The target is a Rad50 zinc hook motif protein from Bacillota.

Target sequence: MEKIFEDIKKTFSRAAGKFAKKSGEVLEVSKLTLAISAANSDIKEEYEKIGRIIYEGREKNDLTTEELNAHFEAIDGLLAKIGEYRQKLNEIKNVRVCPVCGAELSKDSTFCAKCGEKL

Starting binder: DNERRKRRIRKAIIEFALDTLDIVENTTSGDDETIRVLKNKRDTLKSLIKYAKKEGDDELYELVKNVYEIVTAKLEELEEERKQ

The two are predicted to dock like this:
Amino acid sequence: MEKIFEDIKKTFSRAAGKFAKKSGEVLEVSKLTLAISAANSDIKEEYEKIGRIIYEGREKNDLTTEELNAHFEAIDGLLAKIGEYRQKLNEIKNVRVCPVCGAELSKDSTFCAKCGEKL
Amino acid sequence: DNERRKRRIRKAIIEFALDTLDIVENTTSGDDETIRVLKNKRDTLKSLIKYAKKEGDDELYELVKNVYEIVTAKLEELEEERKQ
């Protein structure tokens, strides 16, 4: 019994040390990941609004470009936020993303290992 | 309507998790009230993990489980500091 508790305490102490070393990064990764998920949910909501506007307007021949543009702009803003959040995640993960194929690469990469594009 | 209600519930859970992370980020000392608040958040997160699992929402499950682990580690840190 005492040896089992000592083994548990040793394991926990080592894990706590690792967590404290990276606690700021884990917190920021969690916040960015949650924010991306929320933004994606908001985009789905905007798609549904656009679909309802188009469907309801189809028989009245009443398609308002101003109302649709507001929803387009909302989606553009949400996509920009997601892009910003993903860039911050990539910096924390110490990776770079190939602009051609989207592969995640080591920060030190000079060529894409997947598609061969010079970075 | 059922999908819309689930989407609203999902978003509320994500917002709860973000608010909880804000509390963790701003917590510098472990007075009794702060520890009580974080323990309540941890217990709520445990229930939300079960909800996500029952719904089969693997993404939400991982998000909430990660926040639960962060809160748990913070509580252990604060309680250890109080003993010193």

Every structure and binding outcome here is a computational prediction, not a measurement.

Round 1 makes the binder replacements L18V and L63V. L18, on helix 1, rests against target K31 and L34, and L63, on helix 3, against target T33 and L34. Once both are made, the predicted interaction is badly undermined. No reliable binding pose emerges, perhaps because valine is too short to reach the surface around target L34. The starting binder remains the parent, the design on which the next replacements are made.

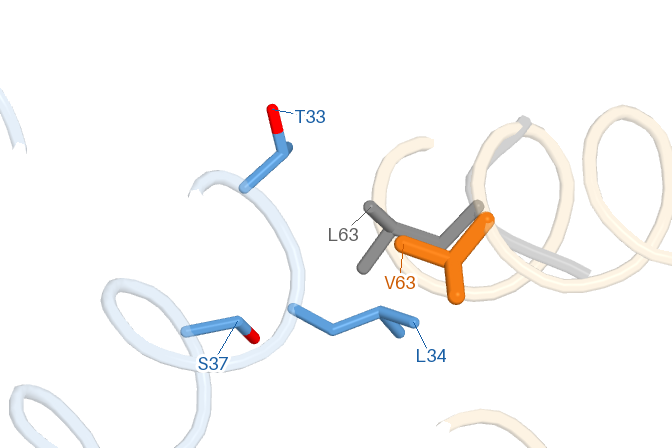
L63V overlaid on the parent's pose, with the old side chain gray, the new one orange, and target T33, L34 and S37 blue. Throughout, dashed lines are the polar contacts of just the one model drawn; the text goes by what most predictions agree on, which may be fewer bonds.

Round 2 tries R7Y and E25Q on helix 1. R7 forms salt bridges with target E45 and E48, while E25 touches target L27 and pairs with K31. In the model, the combination seems unfavorable to binding. Y7 lies against target S41 and E45 and hydrogen bonds to D42 and E45, while Q25 keeps the L27 contact and hydrogen bonds to K31. Neutral partners may suit this charged surface less well, though either replacement could be responsible.

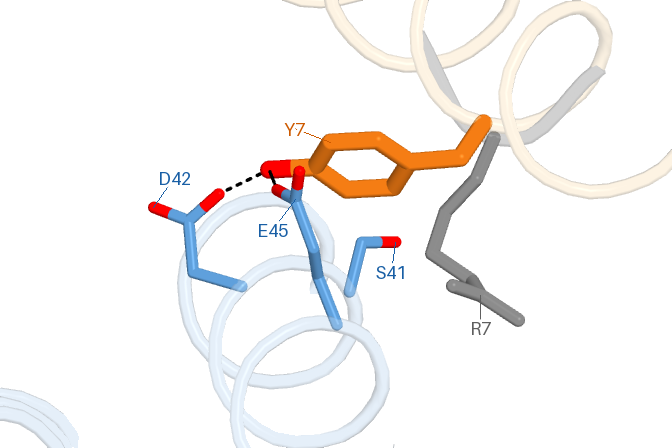
R7Y near target S41, D42 and E45, with the parent overlaid on the new pose.

Round 3 combines K11R on helix 1 with E81I on helix 3. K11 pairs with target D42, and E81 has no lasting target contact. The change seems to help predicted binding, and this variant becomes the parent. R11 keeps the salt bridge and also rests on target A38, while I81 stays out of contact. Binder E62 and I70 pick up target K9 and L27, respectively. Arginine's longer reach is a plausible cause, though it is not tested alone.

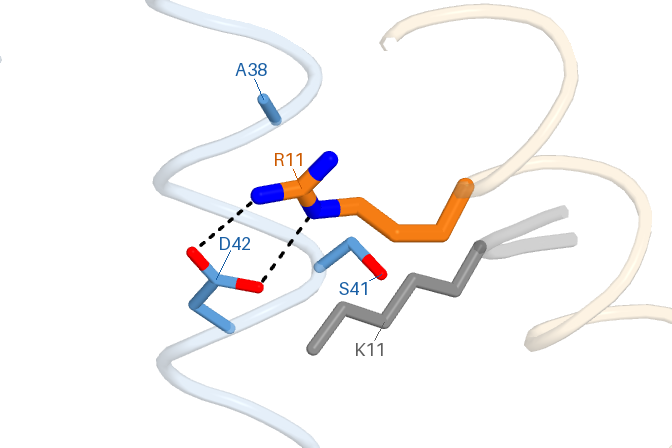
K11R beside target A38, S41 and D42.

Round 4 brings L21P and A73V. L21, on helix 1, nestles among target L27, S30 and K31, while A73, on helix 3, has no steady partner on the target. Assessed computationally, the variant falls far below the parent and has no convincing pose. Proline lacks a backbone hydrogen bond donor and probably disrupts the main binding helix.

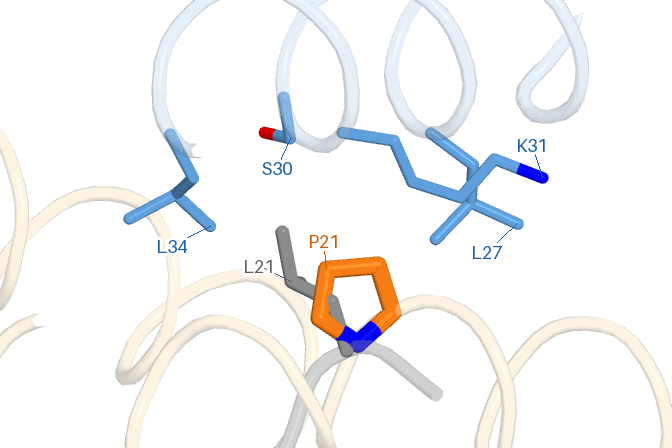
L21P with target L27, S30, K31 and L34.

Round 5 tests R8Y on helix 1 and E59A on helix 3. R8 grazes target E45, and E59 lies against target M1 and F5. The variant is expected to bind more weakly than the parent. Neither new residue holds a target contact, and binder E62 loses target F5 and K9, so a looser hold on the target's N-terminal stretch may be the cost.

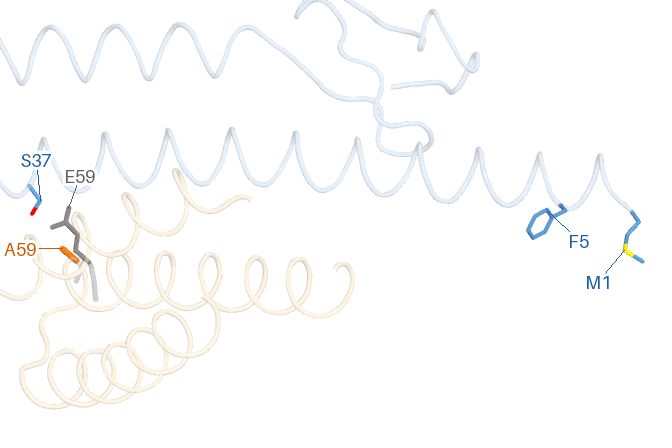
E59A with target M1, F5 and S37.

In round 6, consider R7E and L21T, which reverse the charge facing target E45 and E48 and shrink the side chain among target L27, S30 and K31. Together they leave predicted binding about where it was, and the parent stays. E7 hydrogen bonds to target S41, T21 still meets L27 and K31, and binder D22 gains a salt bridge to K31. These contacts may offset the losses, suggesting that neither R7 nor L21 is indispensable.

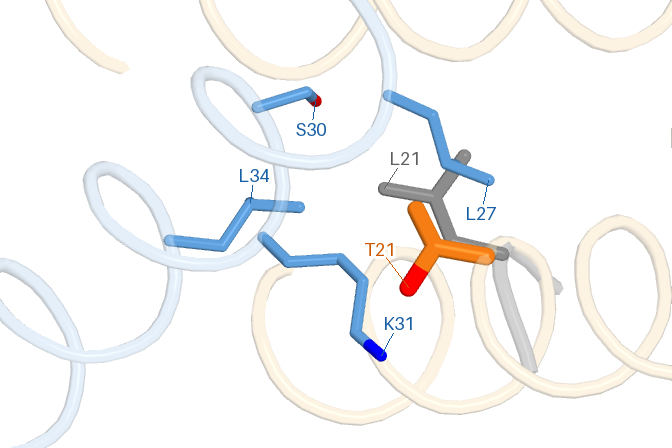
L21T among target L27, S30, K31 and L34.

Round 7 pairs L48F, on helix 2 and out of contact, with V67A, on helix 3, where valine brushes target L34. Once these are made, the modelled interaction is strengthened, and both carry forward in the new parent. F48 makes no steady target contact, and A67 just reaches target S30. Binder D22 gains a salt bridge to target K31, while binder E62 loses target K9. A smaller residue at 67 may let the helices settle against the target, though F48 could also act through the binder's fold.

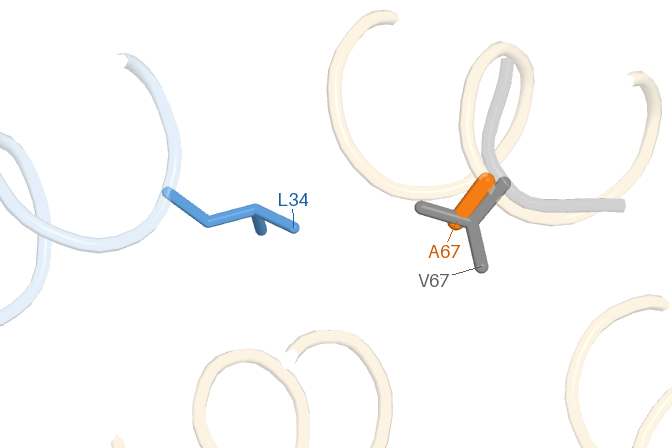
V67A next to target L34.

Round 8 introduces R11S and L21K on helix 1, where R11 engages target A38 and D42 and L21 meets target L27, S30 and K31. Placed in the parent, the pair seems highly unfavorable to predicted binding. The model finds no dependable pose. Serine is probably too short to reach D42, and lysine would put a positive charge beside target K31.

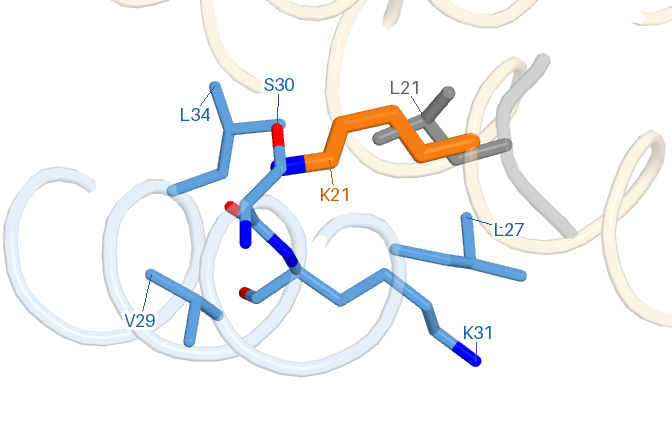
L21K overlaid on the parent's pose, near target L27, S30, K31 and L34.

Round 9 makes D22E on helix 1 and L63A on helix 3. D22 pairs with target K31, and L63 covers target T33 and L34. The change seems to hurt in the prediction. E22 only skims K31, and A63 only skims target F5 and L34. Losing the salt bridge and the hydrophobic cover likely outweighs new contacts from binder L18 to target A35 and binder E25 to target K31.

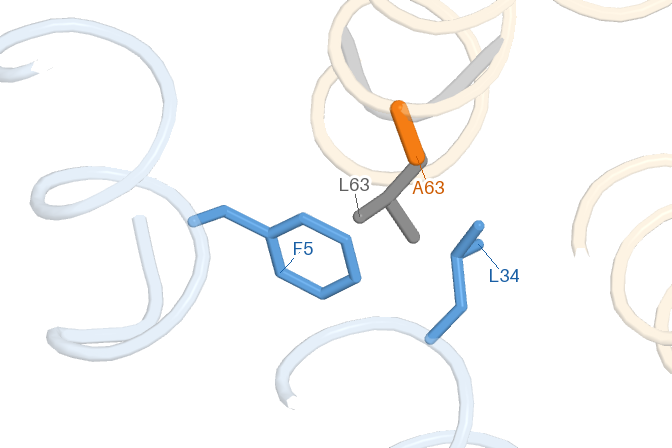
L63A near target F5 and L34, with the parent overlaid on the new pose.

Round 10 turns to binder helix 2 with T34N and D43A, neither site in steady contact with the target. Assessed in the model, this binder performs like the parent and is not kept. The new side chains also stay off the interface, which probably explains the indifference.

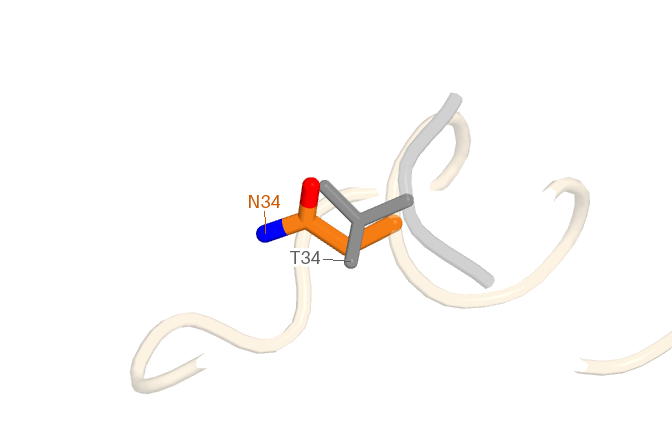
T34N, with no target residue near enough to draw.

Round 11 tries V64L and K83A on helix 3, where neither original residue has a lasting target contact. Predicted binding is on par with the parent, which stays in place. L64 and A83 gain no contacts, and the fold apparently accommodates both.

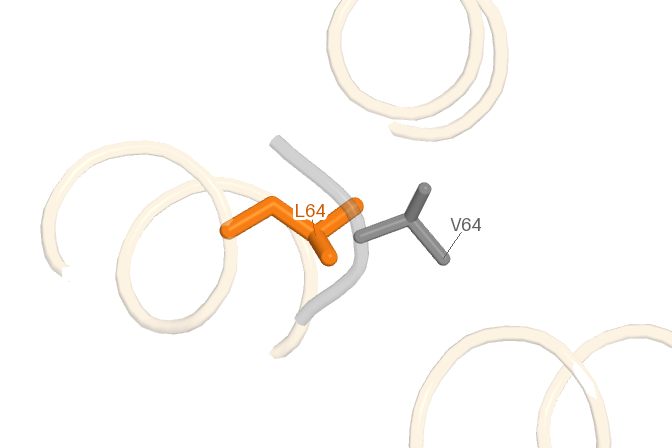
V64L, with no target residue within drawing range.

In round 12, consider R11I and L18M on helix 1, replacing the arginine at target A38 and D42 and the leucine at target K31 and L34. They worsen predicted binding sharply. I11 touches target S41 and cannot pair with D42, while M18 shifts to target L34 and A35. New hydrogen bonds from binder R10 and N66 to target S41 and S30 do not compensate. The lost salt bridge and the altered packing may both contribute.

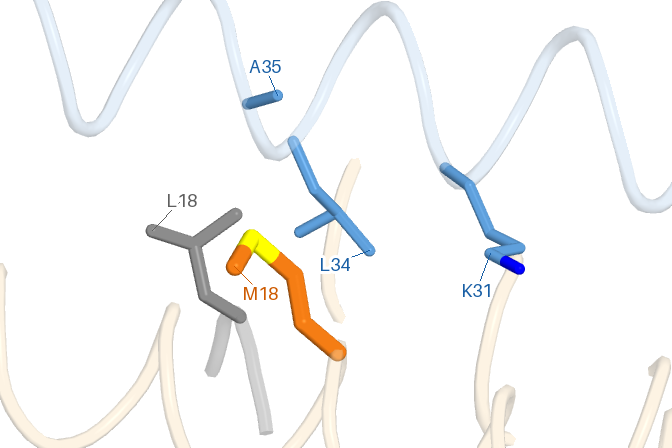
L18M with target K31, L34 and A35.

Round 13 combines R7K, at the helix 1 position that pairs with target E45 and E48, and A67L, where helix 3 lightly touches target S30. Once both are made, the computed interaction is severely undermined, leaving no trustworthy pose. Since position 7 tolerates even a charge reversal in round 6, crowding by leucine at 67 is the likelier cause.

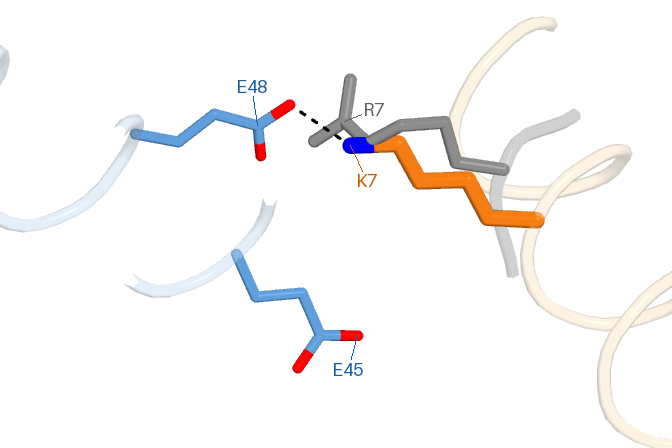
R7K with target E45 and E48.

Round 14 places D22M and E25F on helix 1. Both acids form salt bridges with target K31, and E25 also touches target L27 and sits near the like-charged E28. The replacements seem strongly unfavorable to modelled binding. No clear pose is found, plausibly because hydrophobic side chains leave K31 without its acidic partners.

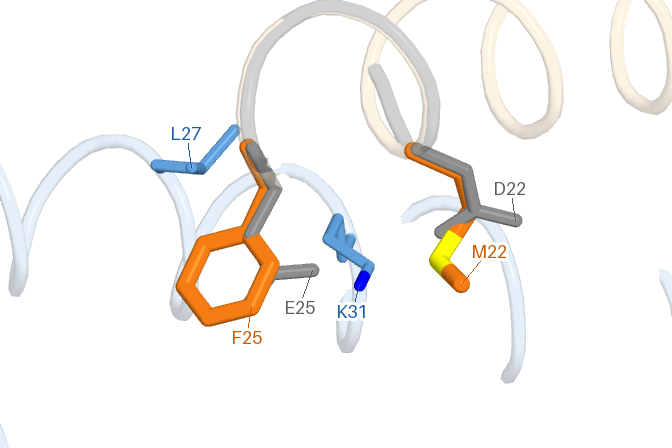
E25F and D22M overlaid on the parent's pose, beside target L27 and K31.

Round 15 tests R11L on helix 1 and L63M on helix 3. R11 contacts target A38 and D42, and L63 contacts target T33 and L34. The change seems to hurt predicted binding. L11 retains A38 but loses D42, M63 keeps leucine's contacts and adds target S37, and binder R4 gains a salt bridge to target E45. With packing largely intact, the missing D42 pairing is the natural suspect.

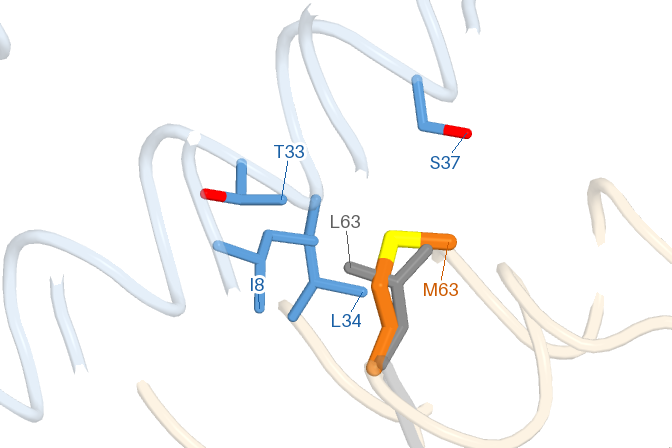
L63M near target I8, T33, L34 and S37, with the parent overlaid on the new pose.

Round 16 makes E59L and A67Y on helix 3, where the parent's residues graze target S37 and S30, respectively. The variant is expected to bind far more weakly than the parent. It has no reliable pose, and tyrosine may simply be too bulky for position 67, although losing E59 could matter too.

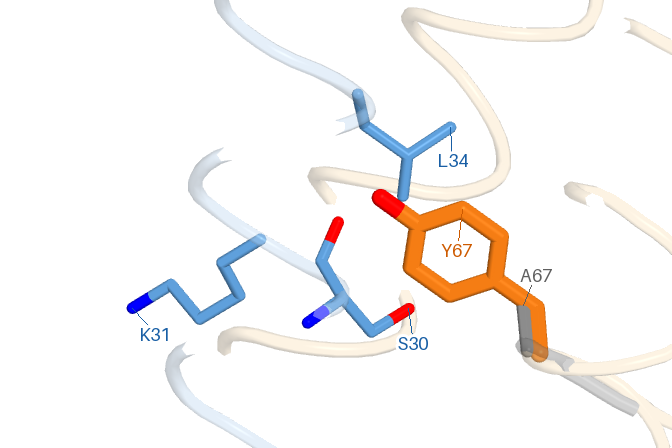
A67Y overlaid on the parent's pose, near target S30, K31 and L34.

The best design is the one from round 7, carrying K11R, L48F, V67A and E81I. It has a confidently modelled interface and is predicted to bind far better than the starting binder.

Final binder: DNERRKRRIRRAIIEFALDTLDIVENTTSGDDETIRVLKNKRDTLKSFIKYAKKEGDDELYELVKNAYEIVTAKLEELEEIRKQ

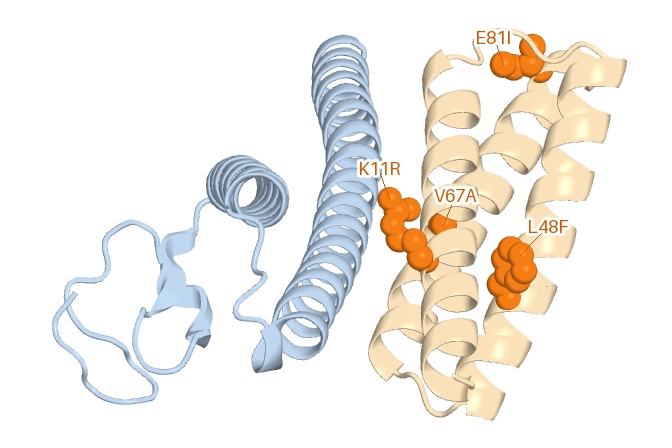
The final complex, with the target pale blue, the binder pale orange, and side chains that differ from the start as orange spheres.

Because the replacements come in pairs, lessons about single positions are inferences. The predictions favor a hydrophobic center, with binder I14, A17, L18 and L21 on helix 1 and L63 and I70 on helix 3 covering the target helix from V26 to A38, especially L27 and L34. Leucine fares best at 18 and 63, position 21 can accept threonine in at least one setting, and position 67 appears to need something as small as alanine.

Around that center, the predictions favor complementary charges: arginine at binder position 11 for target D42, and binder D22 and E25 for target K31. Binder R7 pairs with target E45 and E48 but looks more negotiable. They argue against proline or lysine at 21, bulk at 67, shortened side chains at 18 and 63, and neutral replacements for the partners of target D42 and K31.